# Nanobody substitutions against a Burkholderia AlpA family protein

The target was an AlpA family phage regulatory protein from Burkholderia.

Target sequence: MSSSQSIKGLRVPAVAEKLACSVRTVWHLAQNDPSFPKAVKLGARHTIFREDELDAWILARATPSRRS

Starting nanobody, numbered sequentially along the chain: QVQLQESGGGLVQAGGSLRLSCAASAALSSIKAVGWYRQAPGKERAAAAAASSRGTRLAADSVKGRFTISRDNAKNTVYLQMNSLKPEDTAVYYCAADDEGFISMDYWGQGTQVTVSS

A model of the two together, with the target as the first chain:
């Protein structure tokens, strides 16, 4: 269960699966919710989200703020 | 609106186990995200464990390996199995759910007290 030292990147369809929402909703969150993890661009056509940041975002849903 | 009601809290000795239940008023098959949150005296409410209908399971580092979230759609019930309990786990435990995924947790129960004695 411990996380590895490498950071897993998720493309948008995998993010939608993790959040149990639609791909359209993932793009909406990324564009409009300042708390949502920021995308990492890998070249011109590849957008990845860090899984560790997504996990923290999910767990923070009941917490009014997170440590910077 | 979905109503959630927790049960199964109580007093337990350190090292013991406890299973919390969360009954939902709507079919769990329509609920995409569930979670258990806790608030210890003098502290902010924090996530303990979360799960989605599509296989995601997460736990806070403080409870990893000890707490397991599950759901039984036939009984409209979410469970939290808590093993190897520590006095630090003493808190009011809240069930939460959302029908659109991990976007916001819109539905909350009233809480159940768990007290772990040494």
């Amino acid at each position: 269960m411990s996380s590895s030292q490498s950071i897993k990147g998720l493309r948008v369809p995998a993010v939608a699966e993790k959040l149990a929402c639609s791909v359209r909703t993932v793009w909406h969150l990324a564009q409009n919710d300042p708390s949502f993890p920021k995308a990492v661009k890998l070249g011109a056509r590849h957008t990845i989200f860090r899984e560790d940041e997504l996990d923290a975002w999910i767990l923070a849903r009941a917490t009014p703020s997170r440590r910077s | 609106q979905v109503q959630l009601q927790e049960s199964g809290g109580g007093l337990v000795q350190a090292g013991g186990s406890l299973r919390l239940s969360c009954a939902a008023s709507a079919a769990l098959s329509s609920i995409k995200a569930v979670g258990w949150y806790r608030q210890a005296p003098g502290k902010e409410r924090a996530a303990a464990a979360a799960a989605s209908s599509r296989g995601t399971r997460l736990a806070a580092d403080s409870v990893k390996g000890r707490f397991t979230i599950s759901r039984d759609n036939a009984k409209n019930t979410v469970y939290l199995q808590m093993n190897s309990l520590k006095p630090e786990d003493t808190a009011v435990y809240y069930c939460a759910a959302d029908d659109e995924g991990f976007i916001s947790m819109d539905y909350w129960g009233q809480g159940t007290q768990v007290t772990v004695s040494s």

Every structure and binding effect described here was a model's prediction, plausible but never measured.

## CDR3 at target Leu19, CDR2 at target Leu59

The first variant changed Phe102 to Gln in the binder's CDR3. Phe102 had packed against target Leu19 and Ile58 and shared a backbone hydrogen bond with Leu19. Predicted affinity decreased relative to the starting design, which remained the current lead. The model could not place the variant confidently, probably because a polar amide was a poor replacement for a ring between two aliphatic side chains.

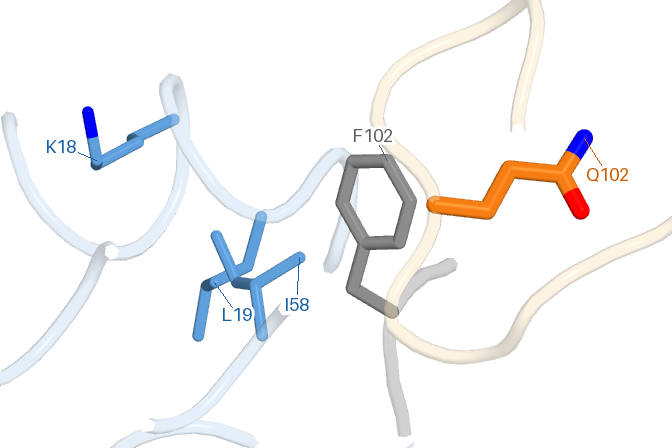
Phe102 to Gln, with the old side chain in gray, the new one in orange, and target Lys18, Leu19 and Ile58 in blue. Dashes in these pictures mark polar contacts in a single prediction; some don't hold up in repeat predictions, and the text doesn't count them.

Next came Ser53 to Trp and Leu58 to Phe, both in CDR2. Ser53 had only grazed target Ala20, whereas Leu58 had rested on the helix bearing target Asp55, Ile58 and Leu59. This variant was far less likely to bind, by the model, and had no reliable pose. Either larger side chain could have crowded the interface.

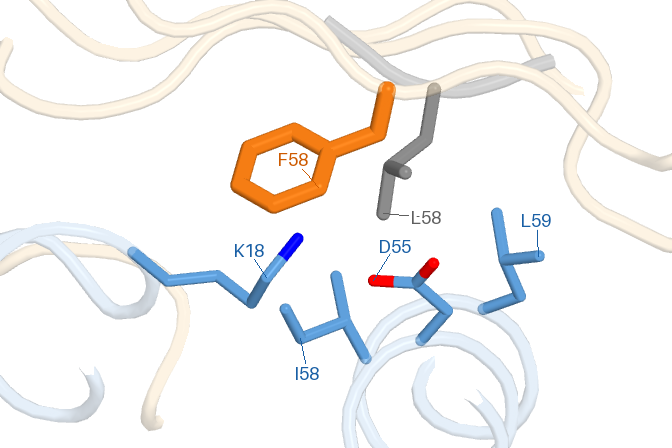
Leu58 to Phe beside target Asp55, Ile58 and Leu59.

Leu58 to His was paired with Phe102 to Leu, altering two binder residues that touched target Ile58. Predicted affinity fell sharply, and no clear binding arrangement emerged. Histidine added polarity and leucine offered less surface than the ring, but their effects could not be separated.

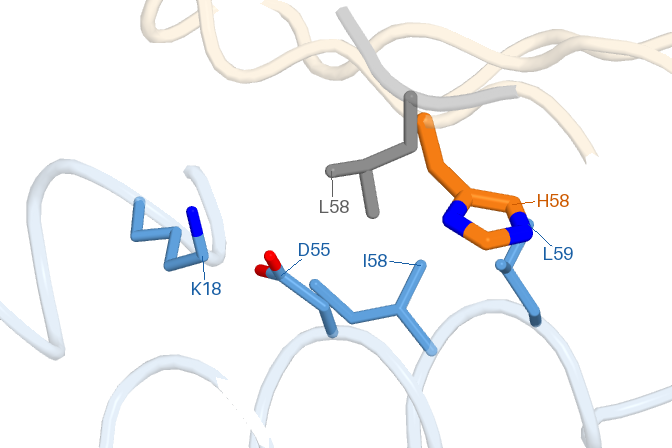
Leu58 to His, overlaid on the lead's pose, near target Asp55, Ile58 and Leu59.

## CDR3 and the target's C-terminal end

Another variant combined Ile103 to Pro with Asp106 to Tyr. Ile103 had contacted target Cys21 and Thr25, with a backbone hydrogen bond to Arg61, while Asp106 had no stable partner. Predicted affinity increased, and this became the current lead.

Pro103 kept those contacts and also reached target Leu19, Leu29 and Trp57, and Tyr106 lay against target Arg67. Elsewhere, binder Arg45 packed against target Ala62, binder Trp108 met Thr63, and binder Met105 formed a backbone hydrogen bond with Ser65. Proline's compact, rigid ring may have seated the loop better in a hydrophobic patch, although tyrosine could have contributed too.

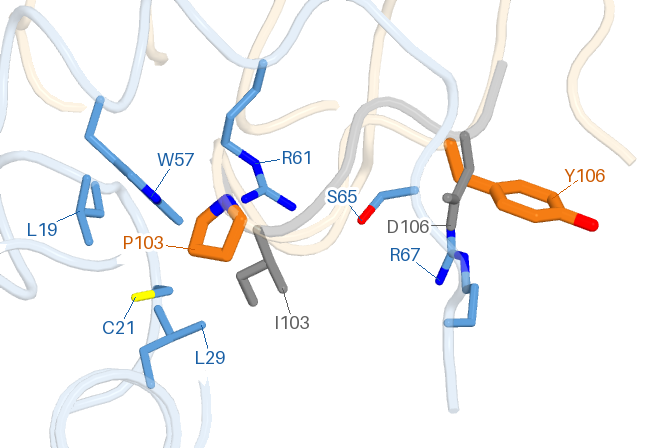
Ile103 to Pro and Asp106 to Tyr, with target Leu19, Cys21, Leu29, Trp57, Arg61 and Arg67.

Ser52 to Asp and Tyr106 to Met were then tried together. Ser52 had sat at the edge of contact with target Lys18 and Ala20, and Tyr106 against target Arg67. Predicted affinity was much lower than the lead's, and the pose was uncertain. A charge in tight quarters, the loss of an aromatic face beside arginine, or both might have been responsible.

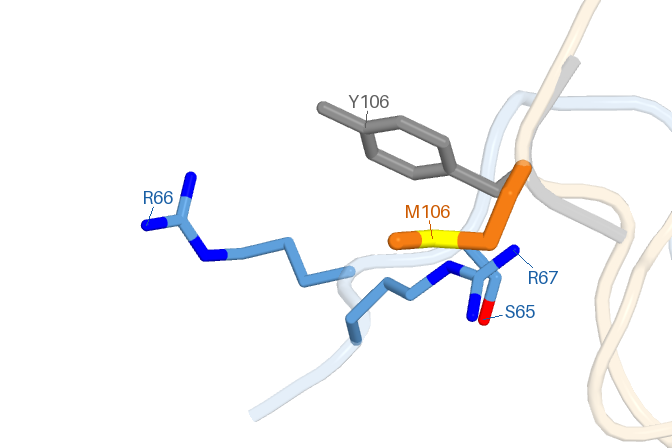
Tyr106 to Met, overlaid on the lead's pose, near target Ser65, Arg66 and Arg67.

## CDR2 across the target helices

Leu58 to His returned on its own, again replacing the side chain that covered target Asp55, Ile58 and Leu59. By the model, the variant was much less likely to bind, and it lacked a convincing pose. Histidine alone was therefore enough for a large loss, suggesting that this largely nonpolar surface preferred an aliphatic partner to a flat, polar ring.

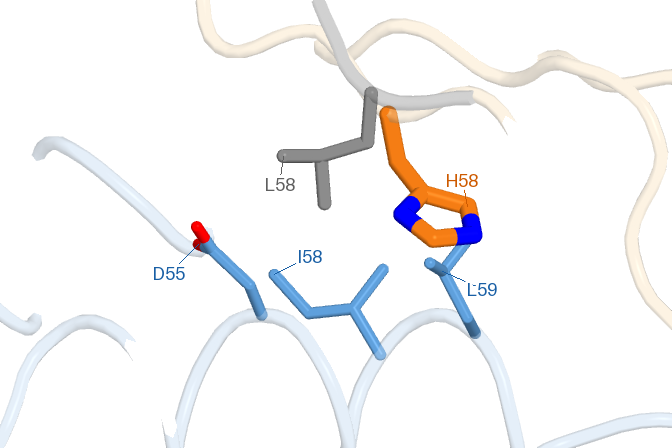
Leu58 to His, superimposed on the lead's pose, facing target Asp55, Ile58 and Leu59.

The following variant carried Arg54 to Leu and Leu58 to Glu. Binder Arg54 had made a salt bridge with target Glu17 and touched Ala20, and Leu58 had its usual helix contacts. A large decrease in predicted affinity followed, with no dependable pose. Leucine could not form the salt bridge, and glutamate would have brought negative charge near target Asp55, so either change was a plausible cause.

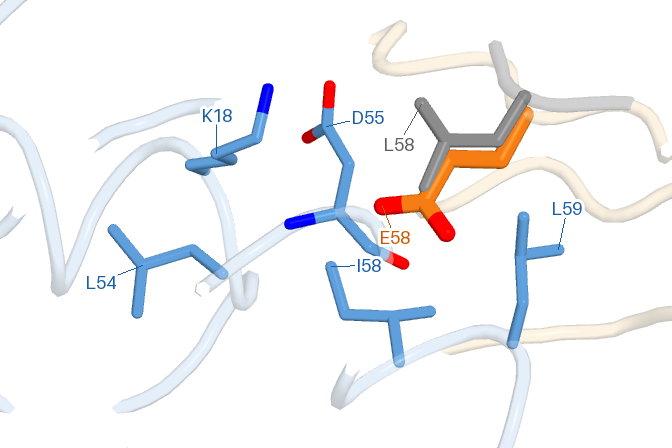
Leu58 to Glu, overlaid on the lead's pose, near target Lys18, Asp55, Ile58 and Leu59.

Leu58 to Asn, at the same helix contact, was combined with Asp98 to Leu in CDR3, where Asp98 had formed a salt bridge with target Arg67. Predicted affinity was far lower, and the model settled on no clear complex. Asparagine is close to leucine in size but polar, which fitted a need for hydrophobic packing at position 58, though the second substitution clouded that inference.

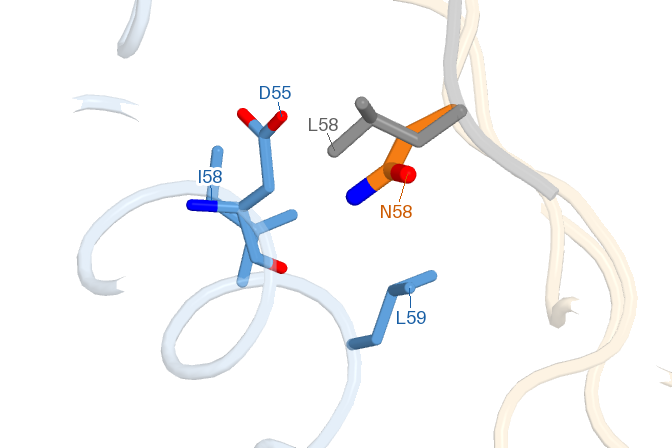
Leu58 to Asn, overlaid on the lead's pose, beside target Asp55, Ile58 and Leu59.

Arg57 to Ile altered a CDR2 residue with no consistent target contact. Predicted affinity was essentially unchanged, and the lead was kept. Isoleucine found no partner either, which probably explained why so different a side chain was tolerated.

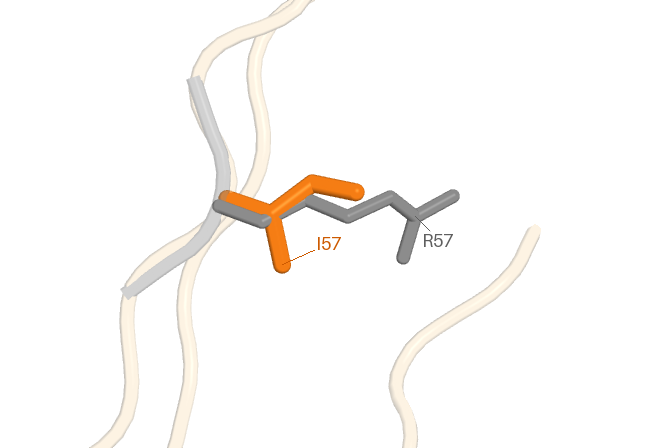
Arg57 to Ile, with no target residue near enough to draw.

## The CDR3 loop and the edges of CDR2

One variant joined Asp99 to Glu with Pro103 to Leu. In the lead, Asp99 had a salt bridge to target Arg67, and Pro103 occupied the patch around target Trp57. The pair made binding less likely, by the model. Glu99 had no steady contact, and Leu103 kept target Cys21, Thr25 and the Arg61 hydrogen bond but lost Leu19, Leu29 and Trp57. Binder Arg45 also left target Ala62. Leucine's contacts matched those of the original isoleucine, hinting that proline's shape mattered, but neither substitution was isolated here.

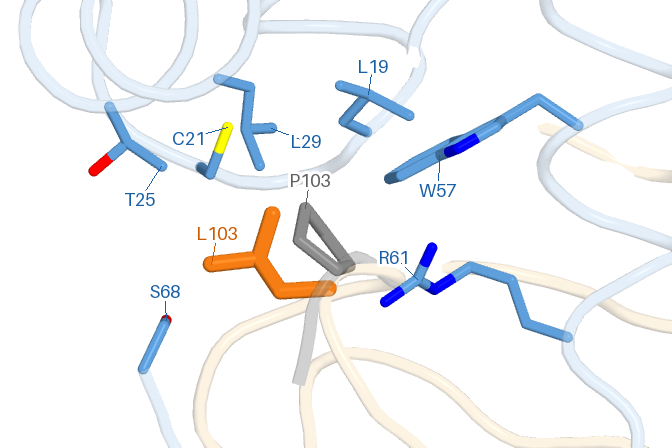
Pro103 to Leu among target Leu19, Cys21, Thr25, Leu29, Trp57 and Arg61.

Ala59 to Phe enlarged a CDR2 residue that had only brushed target Leu59. Predicted affinity stayed about level, and the substitution was not carried forward. The ring made no closer contact, so its bulk apparently added nothing useful. Binder Arg45 and Trp108 lost contact with target Ala62, and binder Met105 lost its hydrogen bond to Ser65, at no evident net cost.

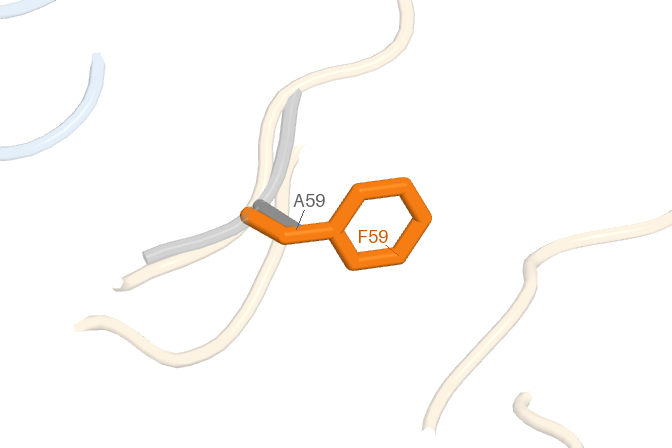
Ala59 to Phe, with no target residue within drawing range.

Ser52 to Asn revisited the binder's marginal contact with target Lys18 and Ala20. The result was a lower predicted affinity. Asn52 gained a hydrogen bond to the Lys18 backbone and packed against Ala20, but binder Pro103 lost target Thr25. The larger side chain may have nudged the binder out of its best fit, so a new hydrogen bond was no guarantee of progress.

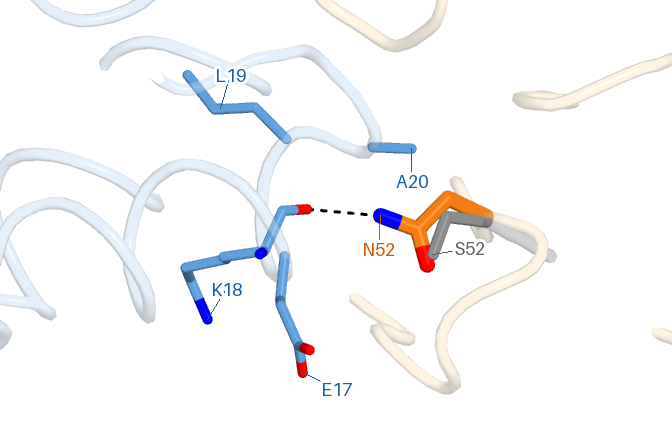
Ser52 to Asn next to target Glu17, Lys18, Leu19 and Ala20.

Asp98 to Ala shortened the CDR3 side chain that had been paired with target Arg67. The variant was more likely to bind, by the model, and took over as the current lead. Ala98 made no stable contact, binder Tyr106 also left Arg67, and the hydrogen bond from binder Met105 to target Ser65 disappeared. These losses did not explain the gain, but they suggested that holding the target's tail was dispensable.

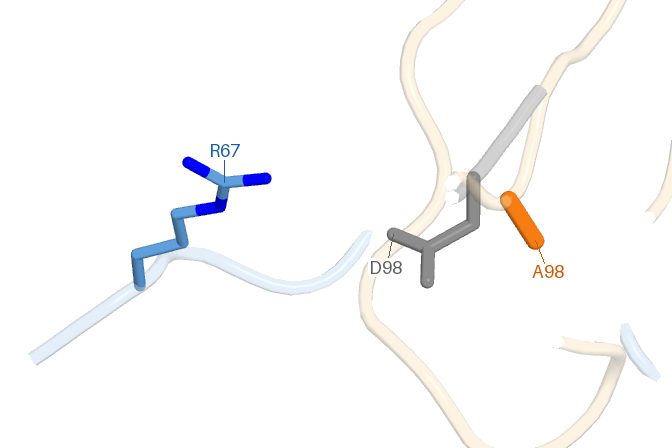
Asp98 to Ala, shown with target Arg67.

## Backbone contacts and neighboring side chains

Thr56 to Ile was tested with Phe102 to Pro. Binder Thr56 had hydrogen-bonded to the backbone of target Lys18. Phe102 had packed against target Leu19 and Ile58, with backbone hydrogen bonds to Leu19 and, by now, Arg61. Predicted affinity dropped steeply, leaving no trustworthy pose. Isoleucine lacks threonine's hydroxyl, and proline lacks both an aromatic ring and a backbone NH, so either could have removed an anchor.

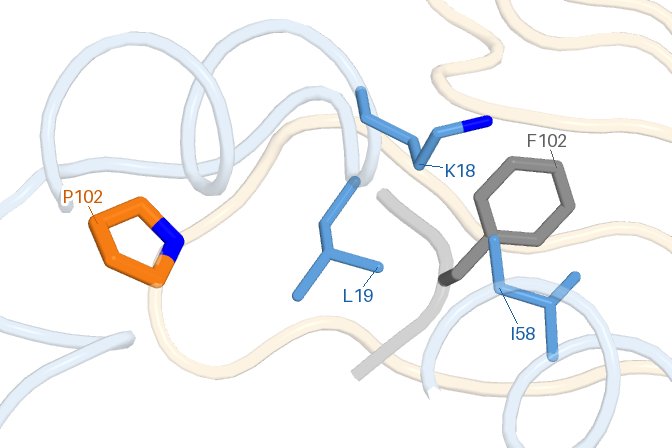
Phe102 to Pro, overlaid on the lead's pose, near target Lys18, Leu19 and Ile58.

Pro103 to Asp and Tyr106 to Glu put two acids into CDR3. Pro103 had filled its hydrophobic patch, and Tyr106 now rested on target Arg61. The model rated this variant far less likely to bind. Asp103 retained only target Thr25 and Leu29, losing the Arg61 hydrogen bond, and Glu106 merely skimmed Arg66. Despite the nearby arginines, the acids probably could not make up for the lost packing.

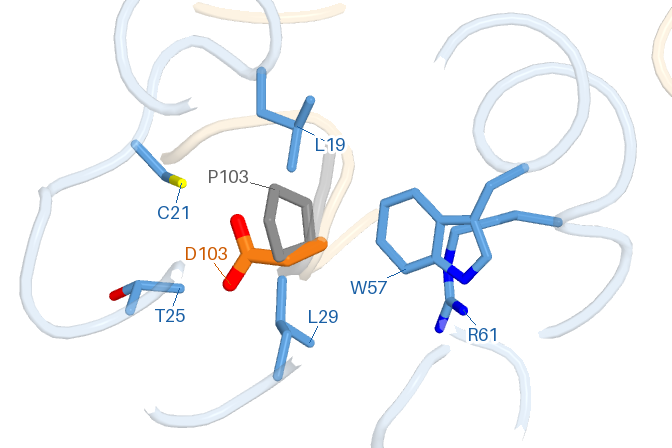
Pro103 to Asp among target Leu19, Cys21, Thr25, Leu29, Trp57 and Arg61.

Asp99 to Glu was then made alone, in a lead where Asp99 no longer had a steady target contact. Predicted affinity was higher, making this the current lead. Glu99 had no steady contact either, so the interface offered no explanation. The result made Leu103 the likelier cause of the earlier paired loss, although the background had since changed.

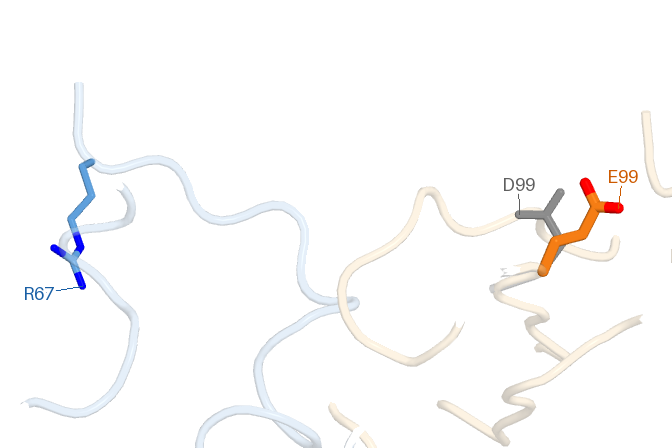
Asp99 to Glu, shown with target Arg67.

Ser52 to Tyr placed a large ring where the binder had lightly touched target Lys18 and Ala20. Predicted affinity decreased greatly, and the variant could not be positioned with confidence. Together with the Asp and Asn variants, this suggested little room for anything larger than serine.

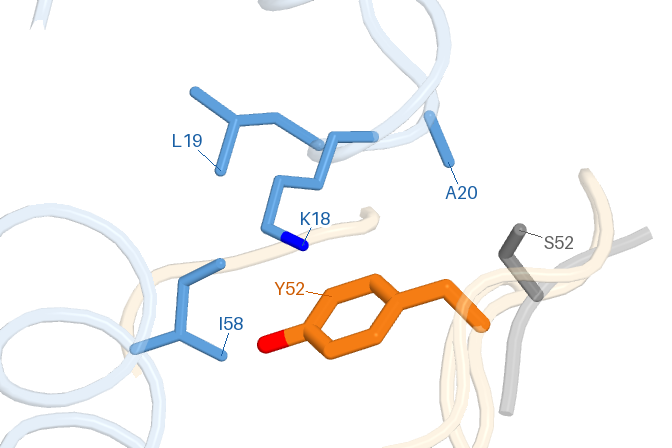
Ser52 to Tyr near target Lys18, Leu19, Ala20 and Ile58.

## What the predictions favored at this interface

The best design carried Asp98 to Ala, Asp99 to Glu, Ile103 to Pro and Asp106 to Tyr. Its predicted affinity was far higher than that of the starting design, and its interface was modelled confidently.

Final sequence: QVQLQESGGGLVQAGGSLRLSCAASAALSSIKAVGWYRQAPGKERAAAAAASSRGTRLAADSVKGRFTISRDNAKNTVYLQMNSLKPEDTAVYYCAAAEEGFPSMYYWGQGTQVTVSS

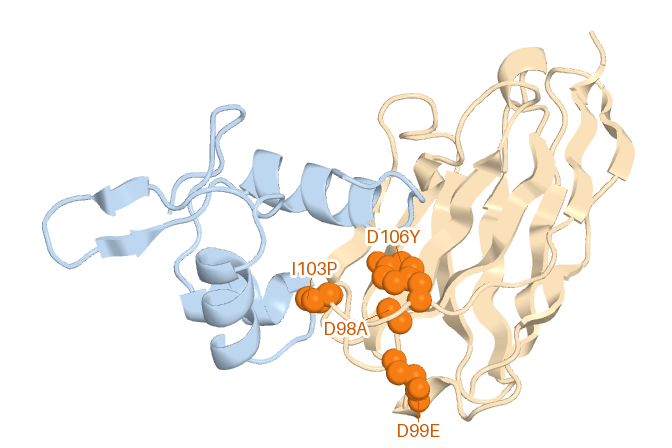
The final complex, with the target in pale blue, the binder in pale orange, and side chains differing from the start as orange spheres.

The predictions favored a hydrophobic core of three binder residues: aliphatic Leu58 against target Ile58 and Leu59, aromatic Phe102 against Leu19 and Ile58, and compact Pro103 against Leu19, Cys21, Thr25, Leu29 and Trp57. Backbone hydrogen bonds to target Leu19 and Arg61 accompanied that packing.

Around the core, the best design kept a positive Arg54 for target Glu17, a Thr56 hydroxyl for the Lys18 backbone, and an aromatic Tyr106 against Arg61 and Ala62, though none was tested alone. Framework Arg45, Ala47 and Trp108 touched target Pro64, Leu59 and Ala62, respectively. Binder positions 57 and 59 tolerated the substitutions tried, and Ala98 and Glu99 were favored without any salt bridge to target Arg67.

The changes to avoid, by the model, were polar or charged side chains at binder positions 58, 102 and 103, loss of the ring at 102, and added bulk at 52.